User: Which surface of this Vibrio adhesin does the minibinder cover?

Target sequence: MNKVKKIKNKVLLLVATIVSIPCSYANEFLTEDFYLTCTDTTFSKKEMISKVGSKINISGYGKTETNTIKSYMPLGKDGVLFFLEEEDGYNSSQKRLRSVTIEPLSGEIRIGYNIATIFKDSGNLLETYHKDYMDCR

Starting binder: DDSEFFSFTLRSKGAEFYAYYRSKNSKNDRFFVVVRIDGKYYLLFLTVKPGENPRAAFLAVLRRLLRFLRR

This is the structural model for those sequences.
Amino acid sequence: MNKVKKIKNKVLLLVATIVSIPCSYANEFLTEDFYLTCTDTTFSKKEMISKVGSKINISGYGKTETNTIKSYMPLGKDGVLFFLEEEDGYNSSQKRLRSVTIEPLSGEIRIGYNIATIFKDSGNLLETYHKDYMDCR
Amino acid sequence: DDSEFFSFTLRSKGAEFYAYYRSKNSKNDRFFVVVRIDGKYYLLFLTVKPGENPRAAFLAVLRRLLRFLRR
Repeated sequence: MNKVKKIKNKVLLLVATIVSIPCSYANEFLTEDFYLTCTDTTFSKKEMISKVGSKINISGYGKTETNTIKSYMPLGKDGVLFFLEEEDGYNSSQKRLRSVTIEPLSGEIRIGYNIATIFKDSGNLLETYHKDYMDCR
Repeated sequence: DDSEFFSFTLRSKGAEFYAYYRSKNSKNDRFFVVVRIDGKYYLLFLTVKPGENPRAAFLAVLRRLLRFLRR
């Protein structure tokens, strides 16, 4: 009789439930766009640091610097180090490296912006630049 | 403001390592670290708290970077 076969098929369809368990402990700064305002206490001026897609923007003092994220690594539980796109230094024998560190510490976010200029063939350091951003919110 | 610099090169398993030490007028030791791995350069910035071994901190970060890039 055809009635028994129809009932069994409907019951089997109702049992198919899937429990989804979040598998990602993704770093918010890695996976999300963000917009942070940081205050330079020395000059009482604010700089904006944002991530939109694969780009890091640093805006302050009437200008904006934009750099493309090339790769990353986690820093601790909730931090991240972004390696930014390389470019030539003062000439084609040099390479300029950029990175951004983002570290949530004790209820605040600290950001570091790092630049190093090196000689391509040796990797020897020519010059460095580092800026700390504090009170980011 | 005066900075102290040193560097060393370590070649192991296709990686070259450069460490630059900067310590002056700071509560923490701070390093610019340039690592060349498979022809690509990576810029790290490390802050090492007082009492921590800077070389050990550098090697720990480097080992972690190598595992992350080669996983």

Reply: It covers a stretch of the target's strands, including M73, F83, L97 and H130, and the loop around G123. The binder meets these with its own strands and a helix. All structures and binding outcomes here are computed, not measured.

User: Does F32Y/L44W/L65M make a better or a worse binder?

Reply: A worse one is predicted, so the starting design stays. On the binder's third strand, F32 lies against target T128, Y129 and H130, whereas tyrosine keeps only T128. On the fourth, W44 reaches target M73 and L75 but leaves F83, and in the helix M65 loses target M73. Any of these could contribute.

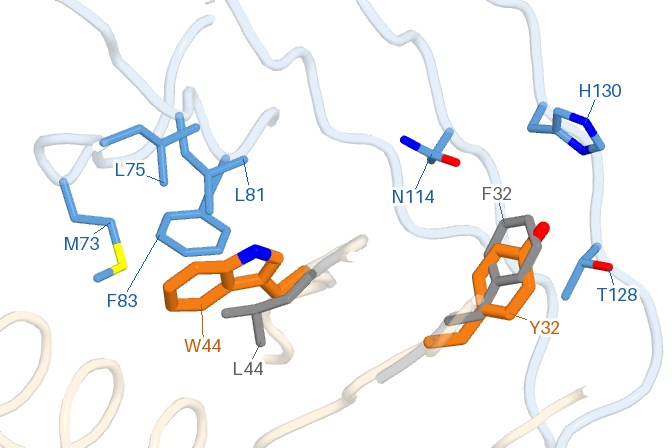
F32Y and L44W near target M73, L81, F83, T128 and H130, with old side chains gray, new ones orange and target residues blue. In every panel, a dashed line is a polar contact in that particular model; a bond that most other predictions lack is treated as absent in the text.

User: Would Y18H/L43Q be preferred over the starting design?

Reply: No, it is predicted to be far worse and is dropped. No reliable binding arrangement emerges, so the new contacts are unknown. The binder's Y18 rests on target S122 and G123, while L43 nestles among target L97, R98 and N114 to A116. Burying a polar glutamine there is plausibly costly, though the histidine may matter too.

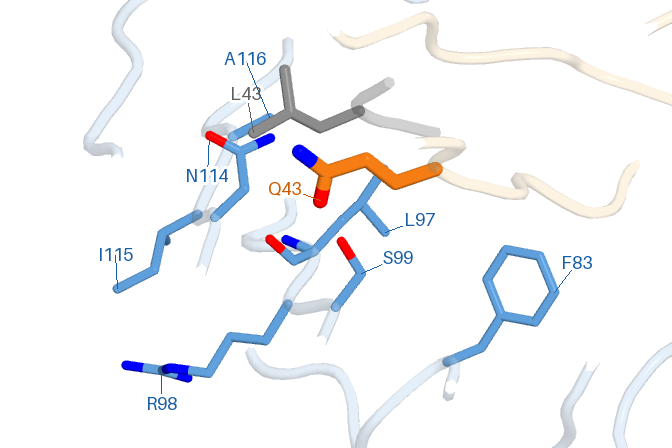
L43Q among target L97, R98, S99, N114, I115 and A116.

User: After Y18K/R30Q, does the binder hold on more or less avidly?

Reply: More avidly, by prediction, making this the best design so far. Where tyrosine leaned on the target's loop, K18 on the second strand hydrogen bonds to target N124 and the backbone of S122. Q30 gives up arginine's hydrogen bond to target H130, so a flexible donor at that polar loop seems the likelier source of the gain.

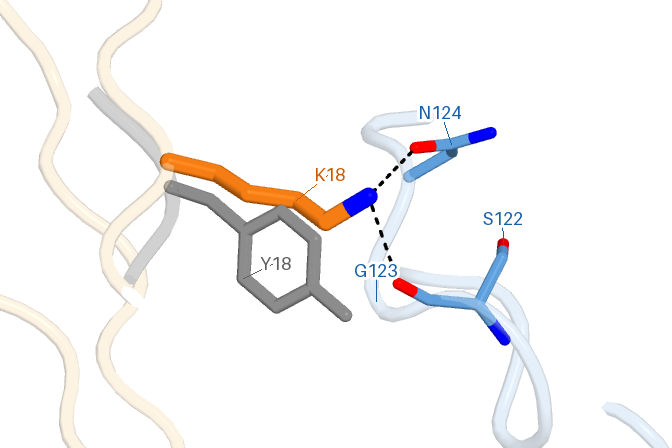
Y18K beside target S122, G123 and N124.

User: With Y20F/L44S/N53S, is binding tightened or loosened?

Reply: Loosened, in the model, so these are discarded. On the second strand, F20 lacks the hydroxyl that bonds to the backbone of target G123 and L125. Leucine at binder position 44 covers target L81 and F83, but serine only grazes L81, probably leaving that greasy patch exposed. Binder loop position 53 makes no lasting contact either way.

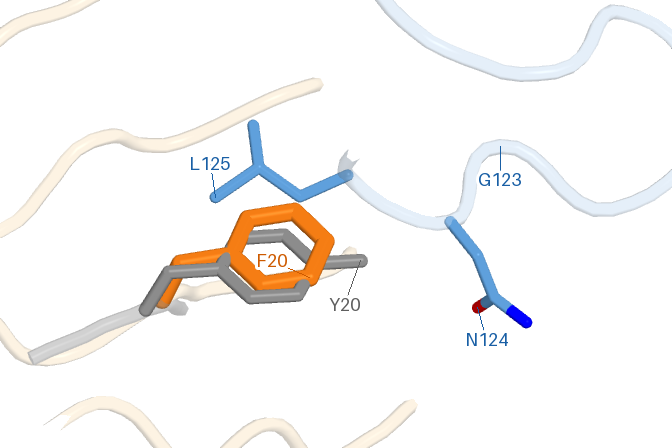
Y20F beside target G123, N124 and L125.

User: Is the binder better or worse with F32Y/Y42R/L65F?

Reply: Far worse in the prediction, and none is kept. The model finds no dependable placement for it. The binder's Y42 and L65 both touch target F83, so adding charge and bulk there may disrupt the fit. F32Y again features in a setback, but never alone.

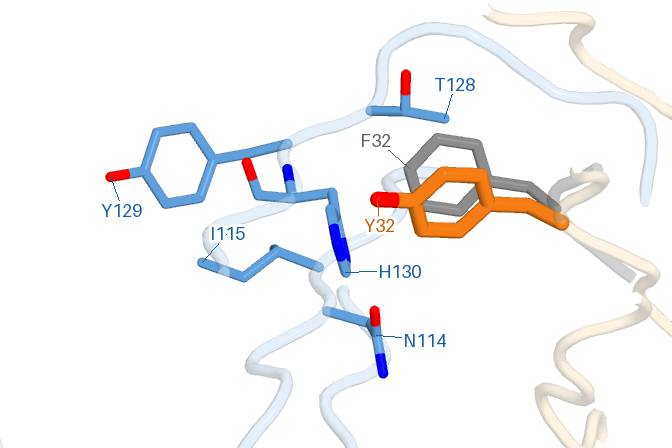
F32Y, laid onto the earlier design's pose, near target T128, Y129 and H130.

User: Would Y20F/K24R be favored over the best design so far?

Reply: No, the two are predicted to bind about equally, and nothing is carried forward. F20 again loses its hydrogen bonds but still rests against target N124 and L125, while binder loop position 24 stays clear of the target. The hydroxyl therefore looks dispensable, which points to L44S as the likelier problem earlier.

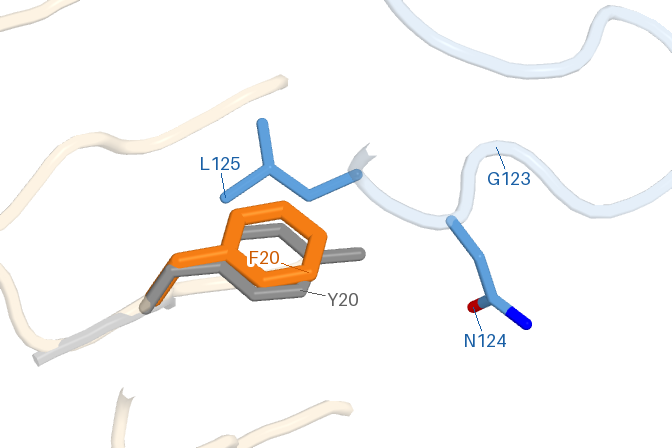
Y20F next to target G123, N124 and L125.

User: Does F17V/F32W/T47E bind more or less avidly?

Reply: More avidly, as computed, and it becomes the best design so far. W32 keeps phenylalanine's contacts with target T128, Y129 and H130 and extends to N114, I115 and A116. That broader nonpolar cover probably helps, although the binder also shifts and its R64 gains a salt bridge to target E103. V17 makes no lasting contact, and E47 sits near the like-charged target D132, hardly an obvious benefit.

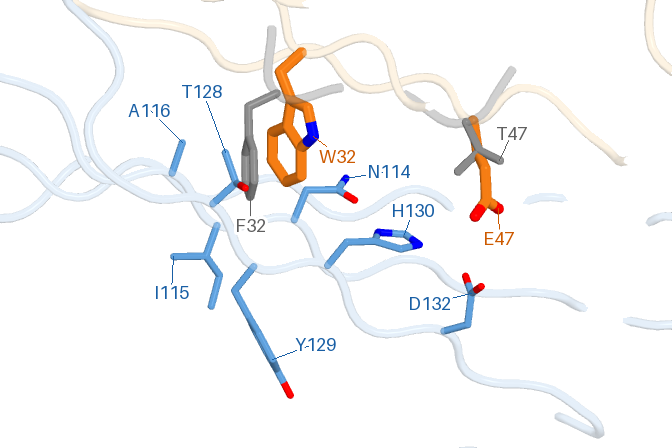
F32W and T47E near target N114, A116, Y129, H130 and D132, with the old binder laid onto the new pose.

User: Does F45Y/L59R/R67P tighten or loosen binding?

Reply: It is predicted to loosen it, so all are left behind. On the fourth strand, Y45 touches target N114 and H130 just as phenylalanine does. R59 is away from the target, and P67 loses arginine's faint contact with target M73. Proline may distort the helix, which would fit the binder shifting and losing its salt bridge to target E103.

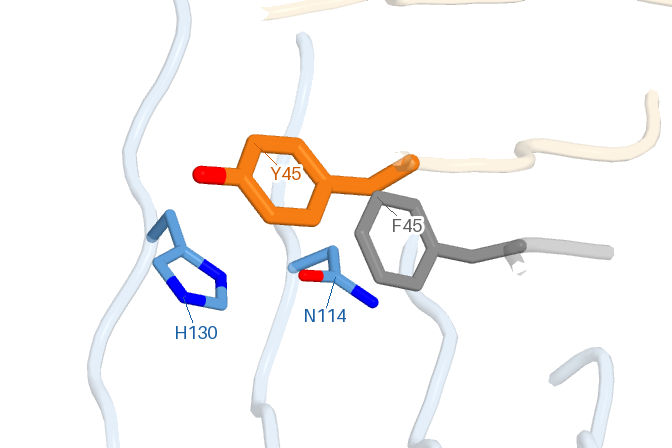
F45Y beside target N114 and H130.

User: Is L44F/L46R/F58A a better or a worse binder?

Reply: A better one, the prediction says, and it is now the best design so far. Leucine at binder position 44 touches only target F83 in the preceding best, whereas phenylalanine spans M73, L81 and F83. A flat ring seems to suit this hydrophobic patch. Neither R46 nor A58 holds on to the target, but the binder shifts, so they may contribute indirectly.

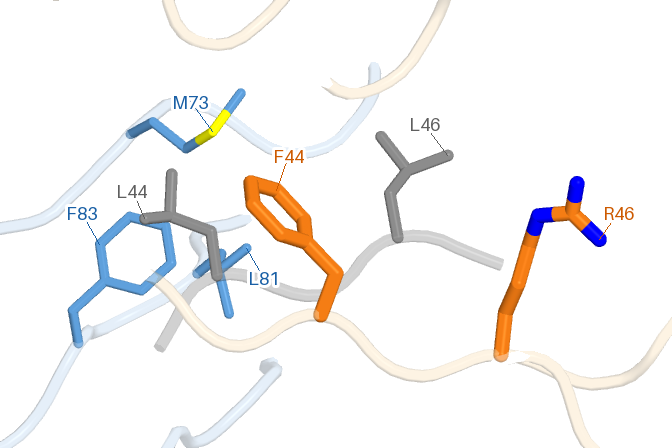
L44F and L46R, shown with target M73, L81 and F83.

User: Would F44L/R64K/R71I be preferred?

Reply: No, its modelled binding is far weaker, and it is set aside. L44 retains target L81 and F83 but loses M73, and K64 only brushes the M73 that arginine lies against. The binder's terminal I71 loses a faint contact with target Y72. Uncovering the target's methionine from both sides may explain the drop.

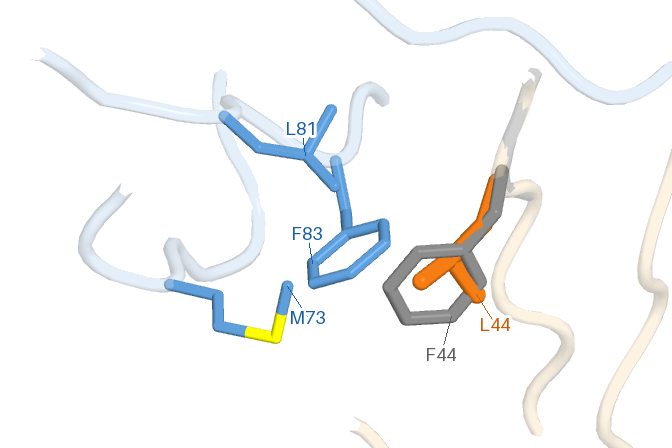
F44L near target M73, L81 and F83.

User: After S26G/R64M, is binding more or less avid?

Reply: Neither, by prediction, so the best design so far stands. M64 lies against target M73 as arginine does, suggesting that a long side chain can serve here without a charge. Binder position 26 is in a loop clear of the target.

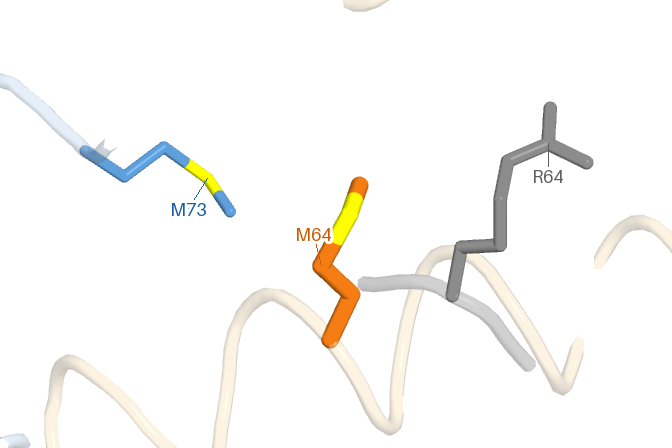
R64M beside target M73.

User: And with K40A/R64M, is it tightened or loosened?

Reply: Loosened, according to the model, and the pair is dropped. M64 still meets target M73. As R64M is tolerated alongside S26G, suspicion falls on K40A in the fourth strand. Yet lysine and alanine both only skim target E86, so their contacts explain little. Elsewhere, the binder's F44 slips off target F83.

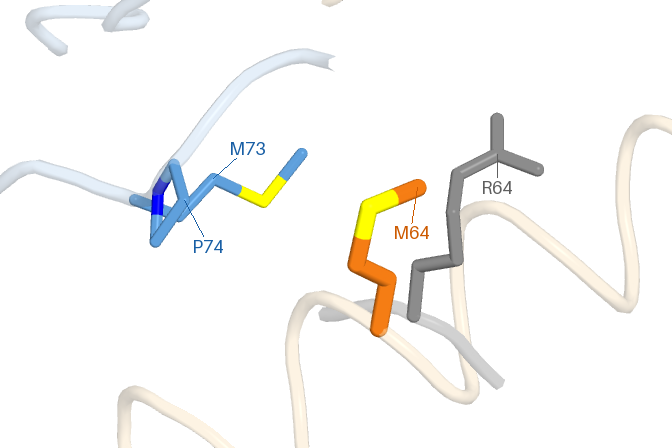
R64M near target M73 and P74.

User: Does F44I/E47Q/F68Y give a better or a worse binder?

Reply: A far worse one is expected, so it is not kept. Branched I44 touches target L81 and F83 but misses M73, making it the main suspect. In the helix, Y68 preserves the contacts with target Y72, M73 and P74 and adds a hydrogen bond to Y72. Q47 has no lasting contact.

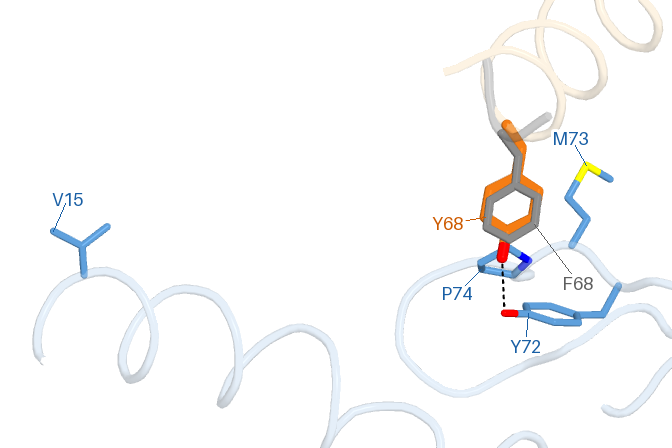
F68Y beside target Y72, M73 and P74.

User: Would K18R/W32F/F44S be chosen over the best design so far?

Reply: No, it is predicted to bind far less well. R18 reproduces lysine's contacts with target S122 and G123. However, F32 keeps only target T128 and Y129, and S44 scarcely reaches target L81. Shrinking both aromatic side chains probably sacrifices too much buried surface.

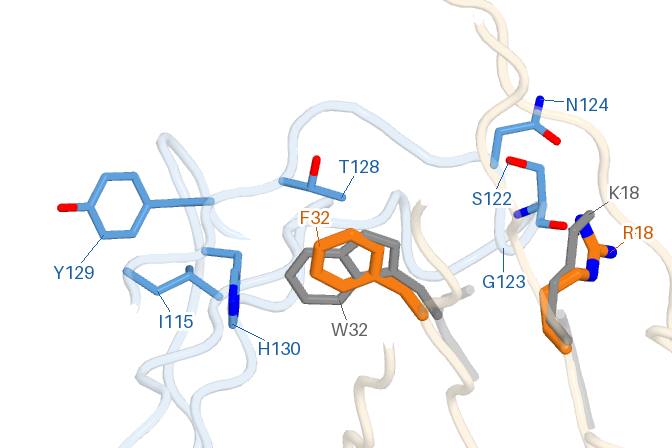
W32F and K18R near target S122, G123, T128, Y129 and H130.

User: Does D29P/F44L/L59R bind more or less avidly?

Reply: Less avidly, the model suggests, so these go no further. L44 holds only target F83, and the helix loosens, with binder L65 leaving target F83 and binder F68 leaving target Y72 and P74. P29 and R59 make no lasting contact, though they could affect the fold.

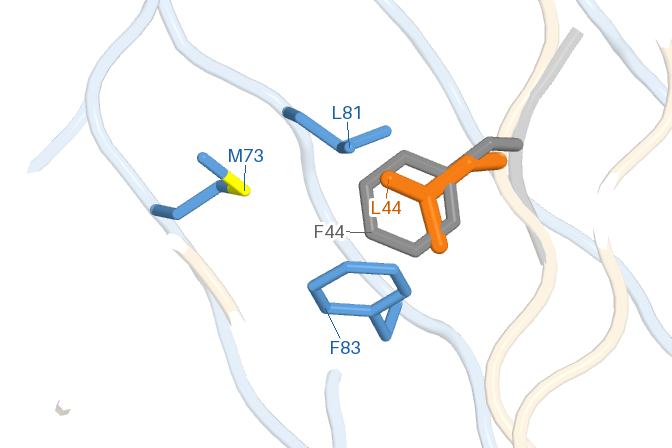
F44L beside target M73, L81 and F83.

User: With Y20F/W32H/F44W, is binding tightened or loosened?

Reply: Greatly loosened, as predicted, and nothing is retained. Smaller, more polar H32 keeps only target T128. W44 again reaches target M73, L75 and L81 at the expense of F83, so extra size alone seems insufficient there. F20 loses its bond to the backbone of target G123, a loss tolerated earlier.

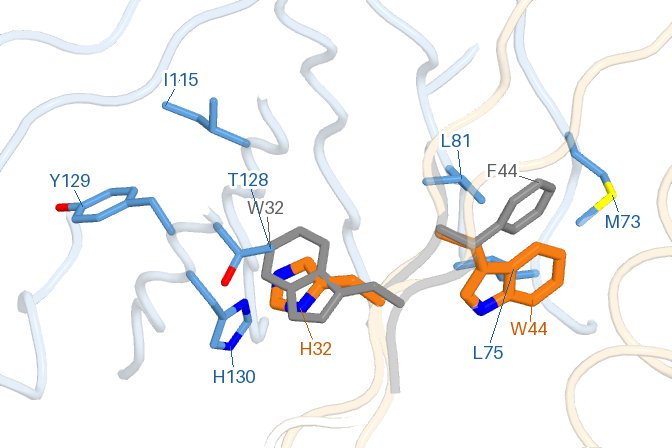
W32H and F44W near target M73, L75, L81, T128 and H130.

User: Is F5L/F45V/F68W better or worse?

Reply: Neither, with comparable predicted binding, so it is not adopted. In a binder loop, L5 loses target L125, and V45 keeps target N114 but not H130. W68 maintains the contacts with target Y72, M73 and P74 and bonds to the backbone of Y72, while binder Q30 picks up target H130. Gains and losses may cancel, including binder F44 leaving target F83.

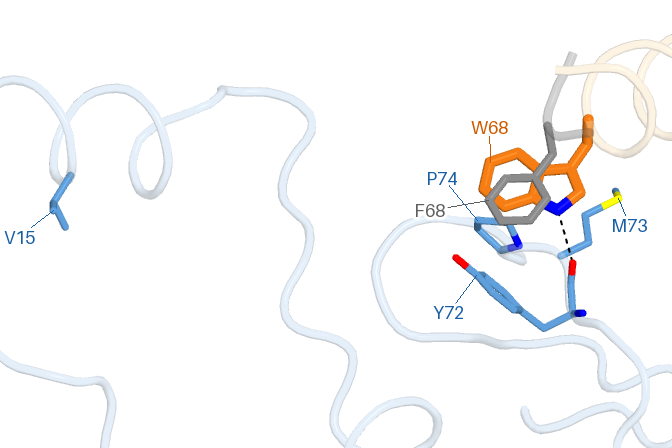
F68W beside target Y72, M73 and P74.

User: Which design comes out best overall?

Reply: The one combining Y18K/R30Q, F17V/F32W/T47E and L44F/L46R/F58A. It is predicted to bind far better than the start, with a confidently modelled interface.

Final binder: DDSEFFSFTLRSKGAEVKAYYRSKNSKNDQFWVVVRIDGKYYLFFREVKPGENPRAAALAVLRRLLRFLRR

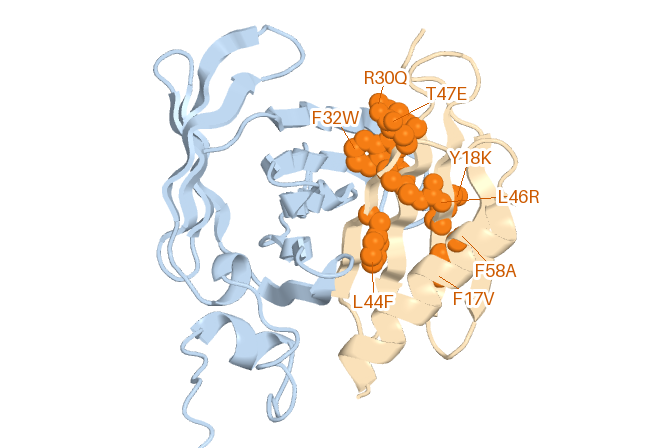
The final complex, with the target pale blue, the binder pale orange and side chains that differ from the start as orange spheres.

User: What does this target want from a binder?

Reply: The predictions favor broad nonpolar cover of its strands, though substitutions come in groups and individual credit is inferred. They favor tryptophan at binder position 32, reaching target N114 to A116 and T128 to H130, and phenylalanine at 44, spanning target M73, L81 and F83. Between these patches, the binder's Y41 and L43 cover target L97, while its Y42 and L65 meet target F83.

At the edges, they favor a hydrogen bond donor such as lysine at binder position 18 for the target's loop. They accept tyrosine or phenylalanine at 20, arginine or methionine at 64, and phenylalanine or tryptophan at 68. They disfavor designs with smaller rings at 32, with serine, leucine, isoleucine or tryptophan at 44, with glutamine at 43 or arginine at 42, or with proline in the helix.